Student: The target is a bacterial glyoxalase, with this sequence: MARSKQPIPSGFHTVTPYLTVRDAAAAIEFYKKALGAEEIMRMPTPDGKIGHAELKIGDSIIFLADEFPQMGNKSPQTLGGSTGGLYLYVEDVDKAFKRATDAGATVKMPVTDMFWGDRYGQVTDPFGHLWSLSTHVEDVSPEEMEKRSKEWAAQMAQQAQKKTA

The binder starts as: SYLDNPYFWAIVRIGRRYLGDPSTPRELRRIVNRSFKELWRIMEKYHAKMNATASEREKRRLRREMFREDKRLLRRMLRELRRAQ

Predicted starting complex, target first:
């Protein structure tokens, strides 16, 4: 039998995240609104939950399923947290962040220009997954990076002093 | 975890081909969804049995039994899809 001429199927990249949630049907609707996700397909279980689904976000695919703890698949809501997150580079982080929060994501870190050249913000979705949203807005040289990191550290120390003063 | 079950991934792969295509006829979609639901019932049955025993040898026996049922299901699914096309 001939080997495939396309080892990575069209639309996929080397890494594909697999997210687990409570209520994957609701999560699909949320990700459509919040992140501009496109549903590729879903496969229901006998009781009407989702055993497997595939969504496209930008140029990338993610997998999604309802939790089935008795078969070893648990959500952040069941675990009491998540050990990871997804970091998205998008064309316009201000629009993307507003879209996500308008759809119900919780602000964890408001969008701001970071000293490494990204405009960055972070949200937690209603299902307990962490999403970092970023637009690369500036290429920062190593010399400028060092200068800015020192200025940032001084600014944070001064802000902490004002809060406790 | 069922994510290491090769028959889960085989049926998901088939599902992507048919359910990811908006033009796929309704009958083919029904075969795919019915087969995935049957896979789920098999997995739930055997995971419940595996969780009920502390014996690693019995867990391995049950997993082999589960895979035999999964394999029969996959062959039936593929036959039904060929007939309906």
């Amino acid at each position: 039998m001939a080997r495939s001429k396309q080892p990575i199927p069209s639309g996929f990249h080397t890494v594909t995240p697999y997210l687990t949630v409570r209520d994957a049907a609701a999560a699909i609707e949320f990700y459509k609104k919040a992140l501009g996700a496109e549903e590729i397909m879903r496969m229901p279980t006998p009781d009407g939950k989702i055993g497997h689904a595939e969504l496209k976000i930008g140029d990338s695919i993610i997998f999604l399923a309802d939790e089935f703890p008795q078969m070893g698949n648990k959500s952040p809501q069941t675990l009491g947290g998540s050990t990871g997150g997804l970091y998205l580079y998008v064309e316009d982080v201000d629009k993307a962040f507003k879209r996500a929060t308008d759809a119900g994501a919780t602000v964890k870190m408001p969008v701001t220009d970071m000293f490494w050249g990204d405009r960055y913000g972070q949200v937690t979705d209603p299902f307990g997954h962490l999403w970092s949203l970023s637009t690369h807005v500036e290429d920062v040289s190593p010399e400028e990076m060092e200068k800015r990191s020192k200025e940032w550290a001084a600014q944070m120390a001064q802000q902490a002093q004002k809060k406790t003063a | 975890s069922y994510l290491d079950n090769p028959y889960f991934w085989a049926i998901v792969r088939i599902g992507r081909r048919y359910l990811g295509d908006p033009s796929t006829p309704r009958e083919l979609r029904r075969i795919v969804n019915r087969s995935f639901k049957e896979l789920w019932r098999i997995m739930e049955k055997y995971h419940a049995k595996m969780n009920a025993t502390a014996s690693e040898r019995e867990k391995r026996r049950l997993r082999r039994e589960m895979f035999r049922e999964d394999k029969r299901l996959l062959r039936r699914m593929l036959r039904e899809l060929r007939r309906a096309q």

Tutor: Every structure and outcome here comes from computational prediction, with no assay behind it.

Student: The binder's I11 grazes target M43, and its W40 rests against target T45, P46, G51, F68 and M71. Do I11->L and W40->V reduce affinity?

Tutor: Yes, predicted affinity falls sharply, and the starting design stays. The mutant has no reliable placement on the target. Valine is probably too small to bridge the two loops that tryptophan touches, though I11->L may contribute.

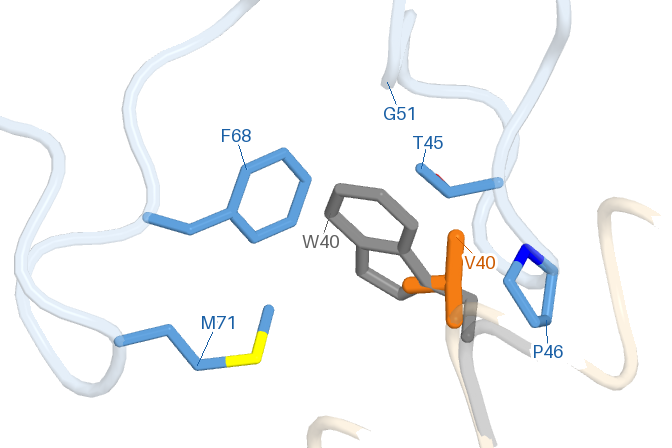
W40->V, overlaid on the earlier design's pose near target T45, P46, G51, F68 and M71, with the old side chain gray, the new one orange and the target's residues blue. Here and below, any dashes link polar atoms that lie close in one sampled model; only those that persist from model to model count as bonds in the text.

Student: R16 touches target F12 and forms a salt bridge with target E54, while F36 lies on target M43, P44 and G51. Does the binder bind better with R16->E and F36->Y?

Tutor: No, it is predicted to bind worse, so neither is kept. The pose is uncertain, but glutamate would plausibly repel E54, and tyrosine brings a hydroxyl to a largely nonpolar patch.

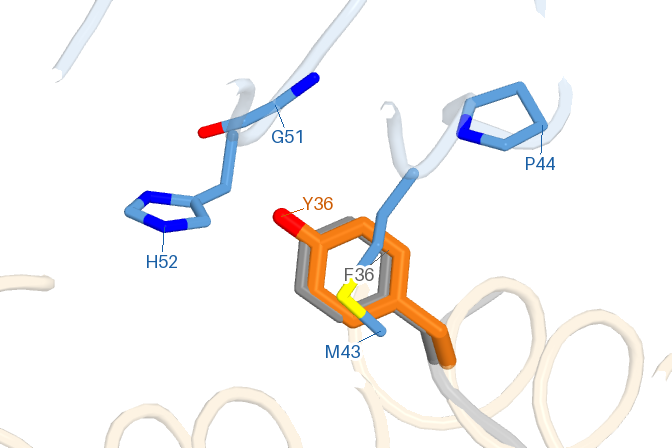
F36->Y beside target M43, P44, G51 and H52.

Student: E27 has no consistent target contact, and H47 leans on target M71. What do E27->R and H47->F do to binding strength?

Tutor: Predicted strength increases, making this the best design so far. R27 stays off the interface, and F47 still meets M71. A nonpolar ring may suit methionine better than histidine does, although the charge reversal could also matter.

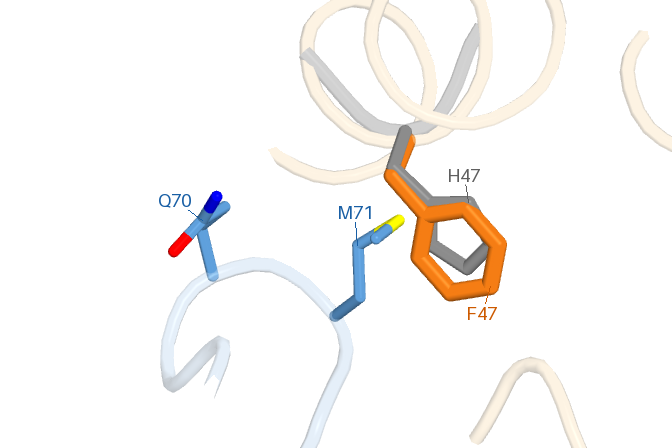
H47->F beside target Q70 and M71.

Student: F8 sits against target H52, and L19 against target M43. Should I worry that F8->Y and L19->G might wreck binding?

Tutor: Yes, binding is predicted to worsen greatly, and both are dropped. Y8 hydrogen bonds to target Y18, H52 and the G51 backbone, but G19 loses M43. Glycine may destabilize the first helix, and new hydrogen bonds may not repay the cost of removing water from polar groups.

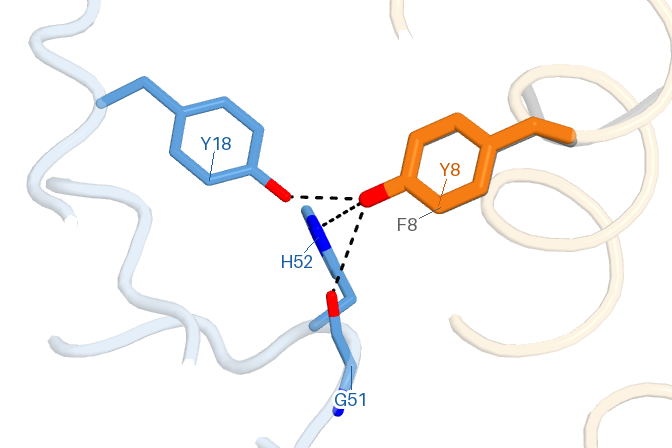
F8->Y among target Y18, G51 and H52.

Student: What's the verdict on F8->K with K45->R: tighter, looser or the same? F8 touches target H52, and K45 has no regular partner on the target.

Tutor: Looser, by prediction, so we keep neither. K8 hydrogen bonds to target Y18, R45 remains unengaged, and binder Y2 picks up target F68. Both replacements for F8 trade packing for polar contacts, hinting that a nonpolar ring fits better, but neither comes alone.

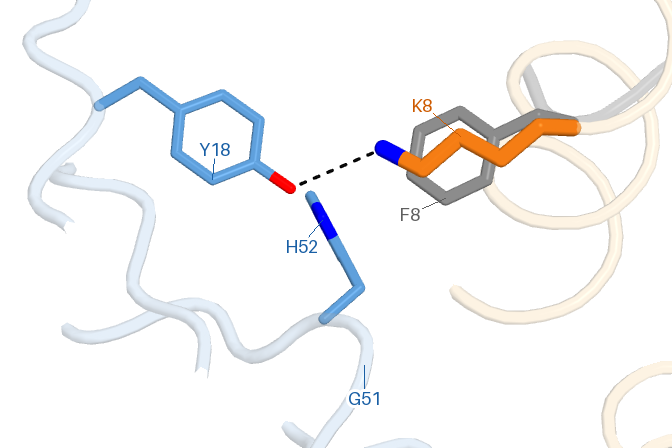
F8->K near target Y18, G51 and H52.

Student: F36 covers target M43, P44 and G51, and E44 touches target M71. Do F36->N and E44->M lower affinity?

Tutor: Yes, modelled affinity decreases, and both are discarded. N36 keeps M43 and hydrogen bonds to the P44 backbone, but stops packing on P44 and G51. Binder M44 shifts to target F68, which binder Y2 also reaches, while binder K37 loses target T45. A small amide probably can't replace the ring's broad nonpolar face.

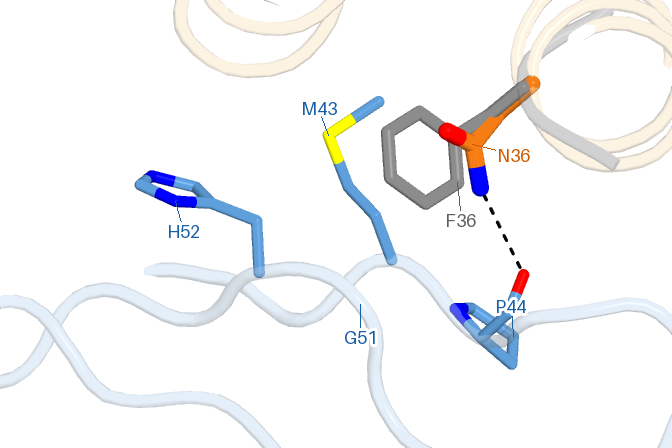
F36->N beside target M43, P44, G51 and H52.

Student: I11 only brushes target M43, and M77, in the third helix, makes no lasting target contact. Is binding better with I11->M and M77->A?

Tutor: Yes, it is predicted to be better, and this becomes the best design so far. M11 still just brushes M43, A77 is off the interface, and binder L19 loses its contact with M43. The contacts don't explain the gain.

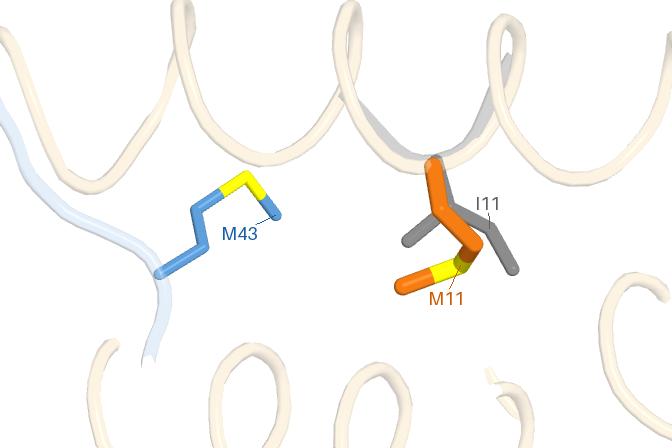
I11->M near target M43.

Student: S1 lightly touches target M71 and G72, and F47 rests on M71. How do S1->E and F47->L affect binding strength?

Tutor: Computed strength drops steeply, so neither stays. E1 packs against G72 and L47 still reaches M71, but hydrogen bonds from binder Y2 and N51 to the backbones of target M71 and Q70 disappear. Binder E44 also stops sitting near the like-charged target D47. Either substitution might loosen the hold on the M71 loop.

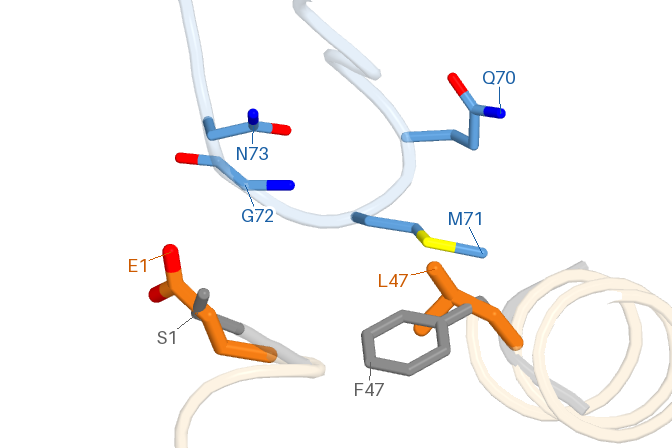
F47->L and S1->E along target Q70, M71, G72 and N73.

Student: E56 and F67, both in the third helix, have no stable target contacts. Should I be concerned about E56->R with F67->W?

Tutor: No, predicted binding is about unchanged, and we carry neither forward. Neither new side chain engages the target, which probably explains the tolerance.

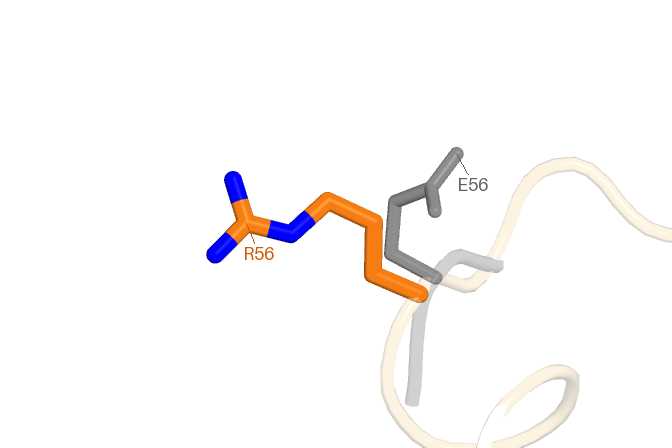
E56->R, with no target residue close enough to draw.

Student: And E56->R alone, at that same non-contacting position: tighter, looser or the same?

Tutor: About the same in the prediction, so it isn't kept. R56 finds no partner on the target, and binder E44 is no longer close to target D47, without evident benefit. Together, these two mutants suggest F67->W is roughly neutral too.

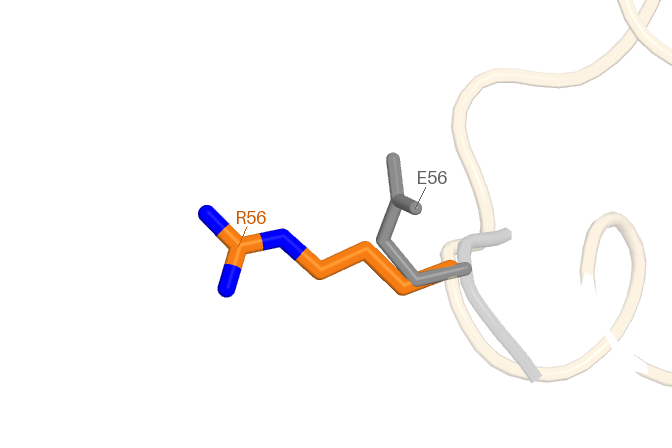
E56->R, away from any target residue.

Student: F36 lies over target M43, P44 and G51, and R41 against target P46. Do F36->Y and R41->Y reduce affinity?

Tutor: Yes, predicted affinity falls a long way, and both are rejected. Y36 retains the same partners, but Y41 hardly reaches P46. Lost packing on proline or a poorly accommodated hydroxyl could be responsible. F36->Y also appears in an earlier weakened mutant, but never by itself.

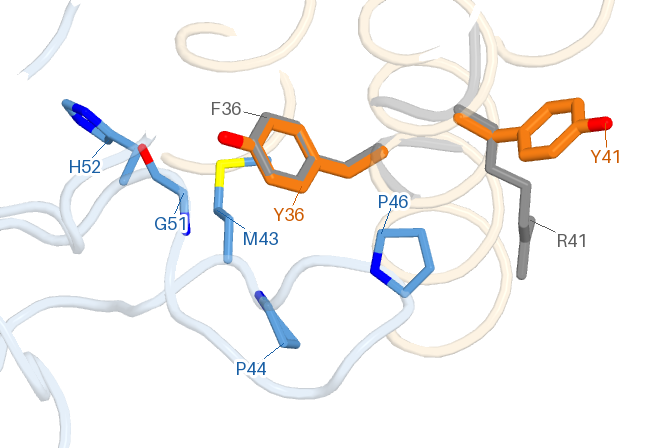
F36->Y and R41->Y near target M43, P44, P46, G51 and H52.

Student: L78, in the third helix, has no steady contact with the target. Does the binder do better with L78->R?

Tutor: Yes, it is expected to bind better, giving us a new best design so far. The substitution comes alone and earns the credit, yet R78 doesn't engage the target either. An effect on the binder's own fold or overall charge is possible, but the contacts offer no explanation.

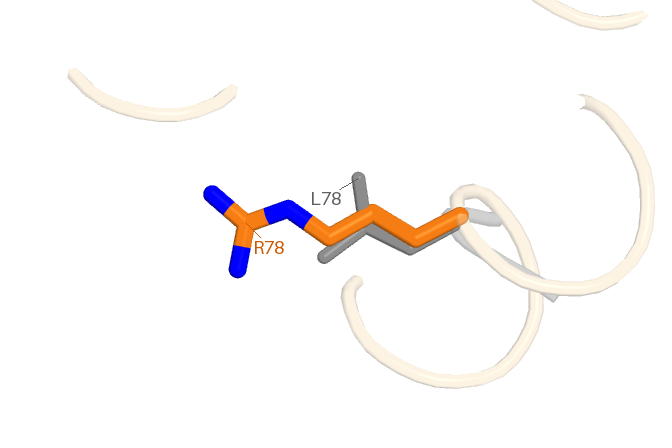
L78->R, with no target residue within drawing range.

Student: K37 lies along target P44, T45 and P46, while R78 is off the interface. What is the impact of K37->Q with R78->L?

Tutor: Predicted binding strength decreases greatly, so K37 and R78 stay. Q37 keeps T45 and P46 but loses P44, and L78 remains unengaged. Undoing the previous gain probably accounts for part of this, and glutamine may cover the prolines less well than lysine's longer hydrocarbon stem.

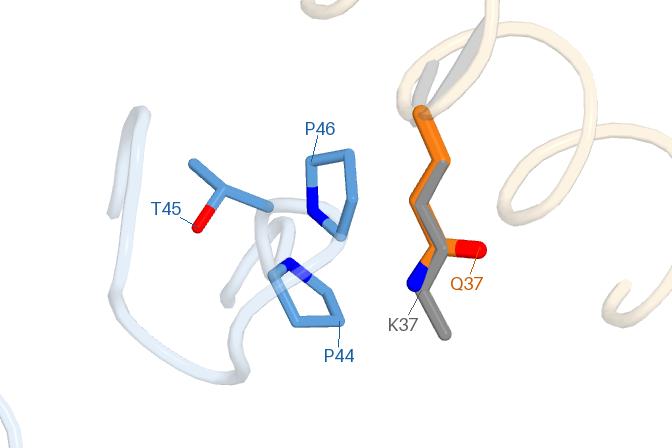
K37->Q beside target P44, T45 and P46.

Student: R16 touches target F12 and pairs with target E54. Should I worry about R16->Y?

Tutor: Yes, binding is predicted to worsen, and R16 stays. Y16 packs on target F12 and I40 but cannot form the salt bridge. Binder R13 pairs with E54 instead, and binder S1 and L19 gain contacts with target G72 and M43, respectively. Apparently none of this replaces an arginine that both packs and pairs charges.

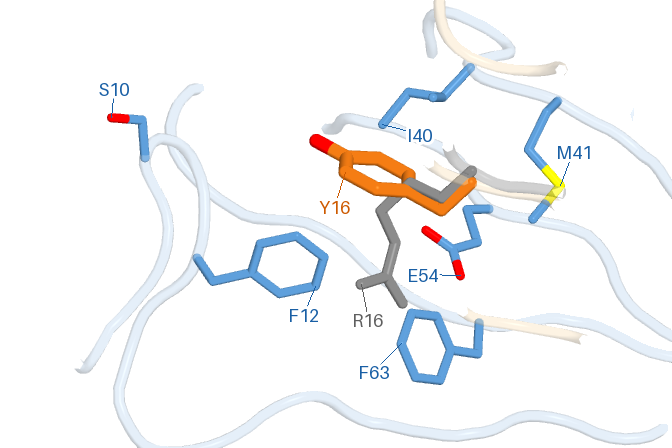
R16->Y near target F12, I40 and E54.

Student: L3 touches target Y18, and N33 touches target P44. What's your verdict on L3->H with N33->M?

Tutor: Predicted binding is about the same, so neither is adopted. H3 and M33 keep those partners, and binder Y2 adds target F68. These positions seem to accept different chemistry, unless opposing effects cancel.

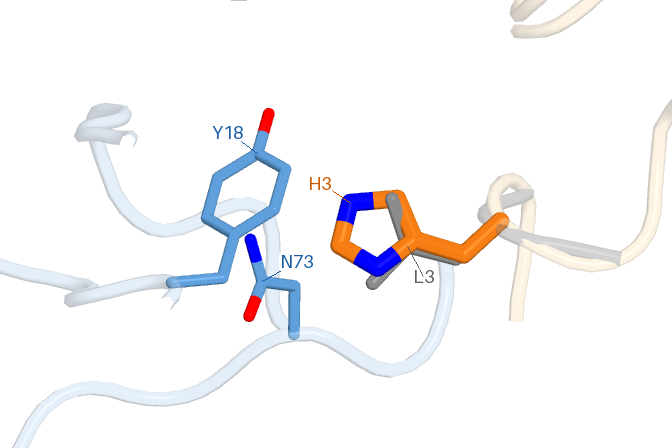
L3->H near target Y18 and N73.

Student: With R16 on target F12 and E54, and E44 on target M71, does combining R16->Y and E44->D reduce affinity?

Tutor: Yes, computed affinity decreases, and neither is retained. Y16 again meets F12 and I40 without a salt bridge. D44 keeps target M71, which the binder's own M43 now touches too. R16->Y alone already weakens the prediction, and the shorter acid doesn't rescue it.

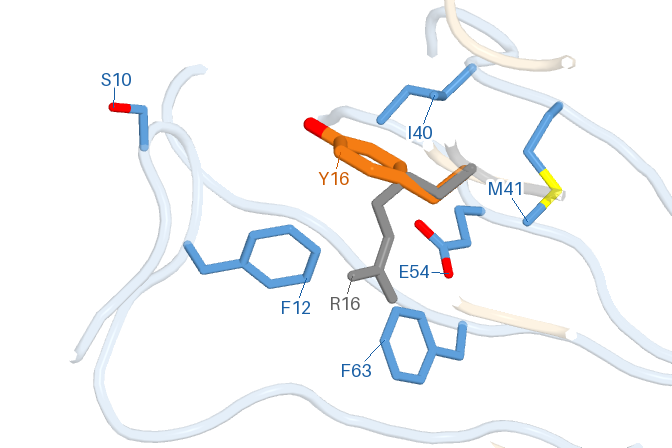
R16->Y beside target F12, I40 and E54.

Student: From those same contacts, does R16->K with E44->D bind better?

Tutor: No, it is predicted to bind worse, so both are dropped. K16 preserves the salt bridge to target E54 but packs on target I40 instead of F12. D44 touches target M71 and hydrogen bonds to target Q70, and binder M43 again meets M71. Positive charge alone may be insufficient, though E44->D could share the blame.

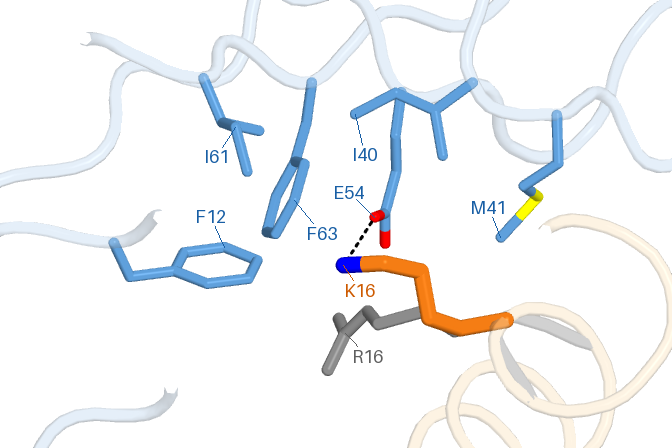
R16->K near target F12, I40 and E54.

Student: R16 holds target F12 and E54, and F47 rests on target M71. How do R16->K and F47->W change binding strength?

Tutor: Modelled strength decreases, and neither is kept. K16 again pairs with E54 and exchanges F12 for I40. W47 stays on M71, and binder S1 gains target G72. Both lysine mutants lose F12, suggesting that arginine's reach and flat tip matter, although the bulkier W47 may also cost something.

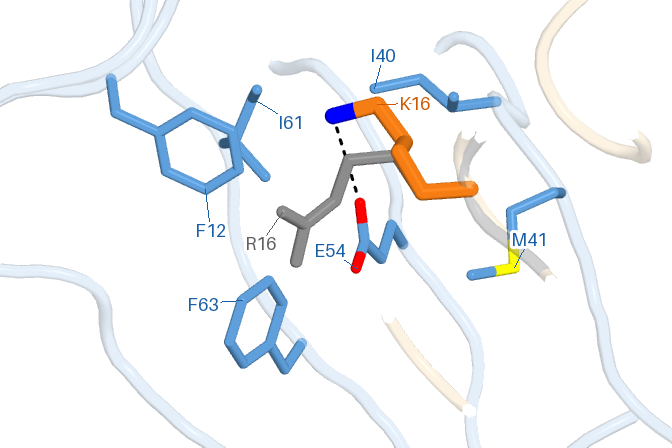
R16->K among target F12, I40, E54 and F63.

Student: Which design is best overall?

Tutor: The one carrying I11->M, E27->R, H47->F, M77->A and L78->R. It has a confidently modelled interface and is predicted to bind far better than the start.

Its sequence is: SYLDNPYFWAMVRIGRRYLGDPSTPRRLRRIVNRSFKELWRIMEKYFAKMNATASEREKRRLRREMFREDKRLLRRARRELRRAQ

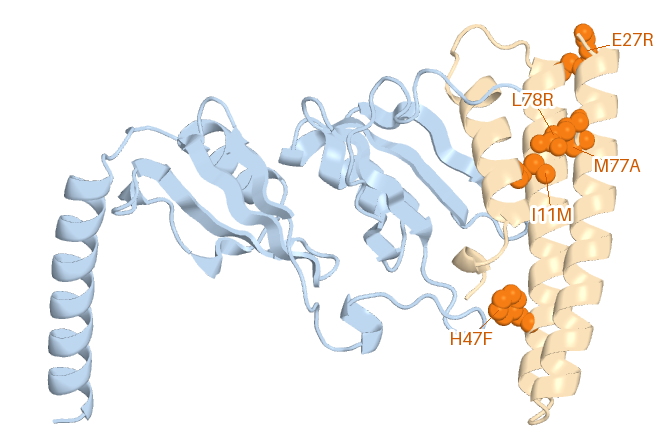
The final complex, with the target pale blue, the binder pale orange and side chains that differ from the start as orange spheres.

Student: So what does this target want from a binder?

Tutor: The predictions favor large nonpolar rings along the second helix: F36 on target M43, P44 and G51, W40 between the target's P46 and M71 loops, and F47 on target M71. Long side chains at K37 and R41 cover the target's prolines. Most of this evidence comes from paired substitutions, so individual contributions are uncertain.

In the first helix, they favor arginine at 16, touching target F12 while pairing with E54, and probably phenylalanine at 8. Binder W9, on target Y18 and F63, and V12, on target H52, also supply contacts but are never varied. Binder Y2 and N51 hydrogen bond to the backbone of the M71 loop.

The predictions argue against shrinking the rings or making them polar, replacing R16, putting glycine in the first helix, or disturbing those backbone hydrogen bonds. Binder positions 3, 33, 56 and 67 look tolerant, while arginine is favored over leucine at 78 even without a target contact.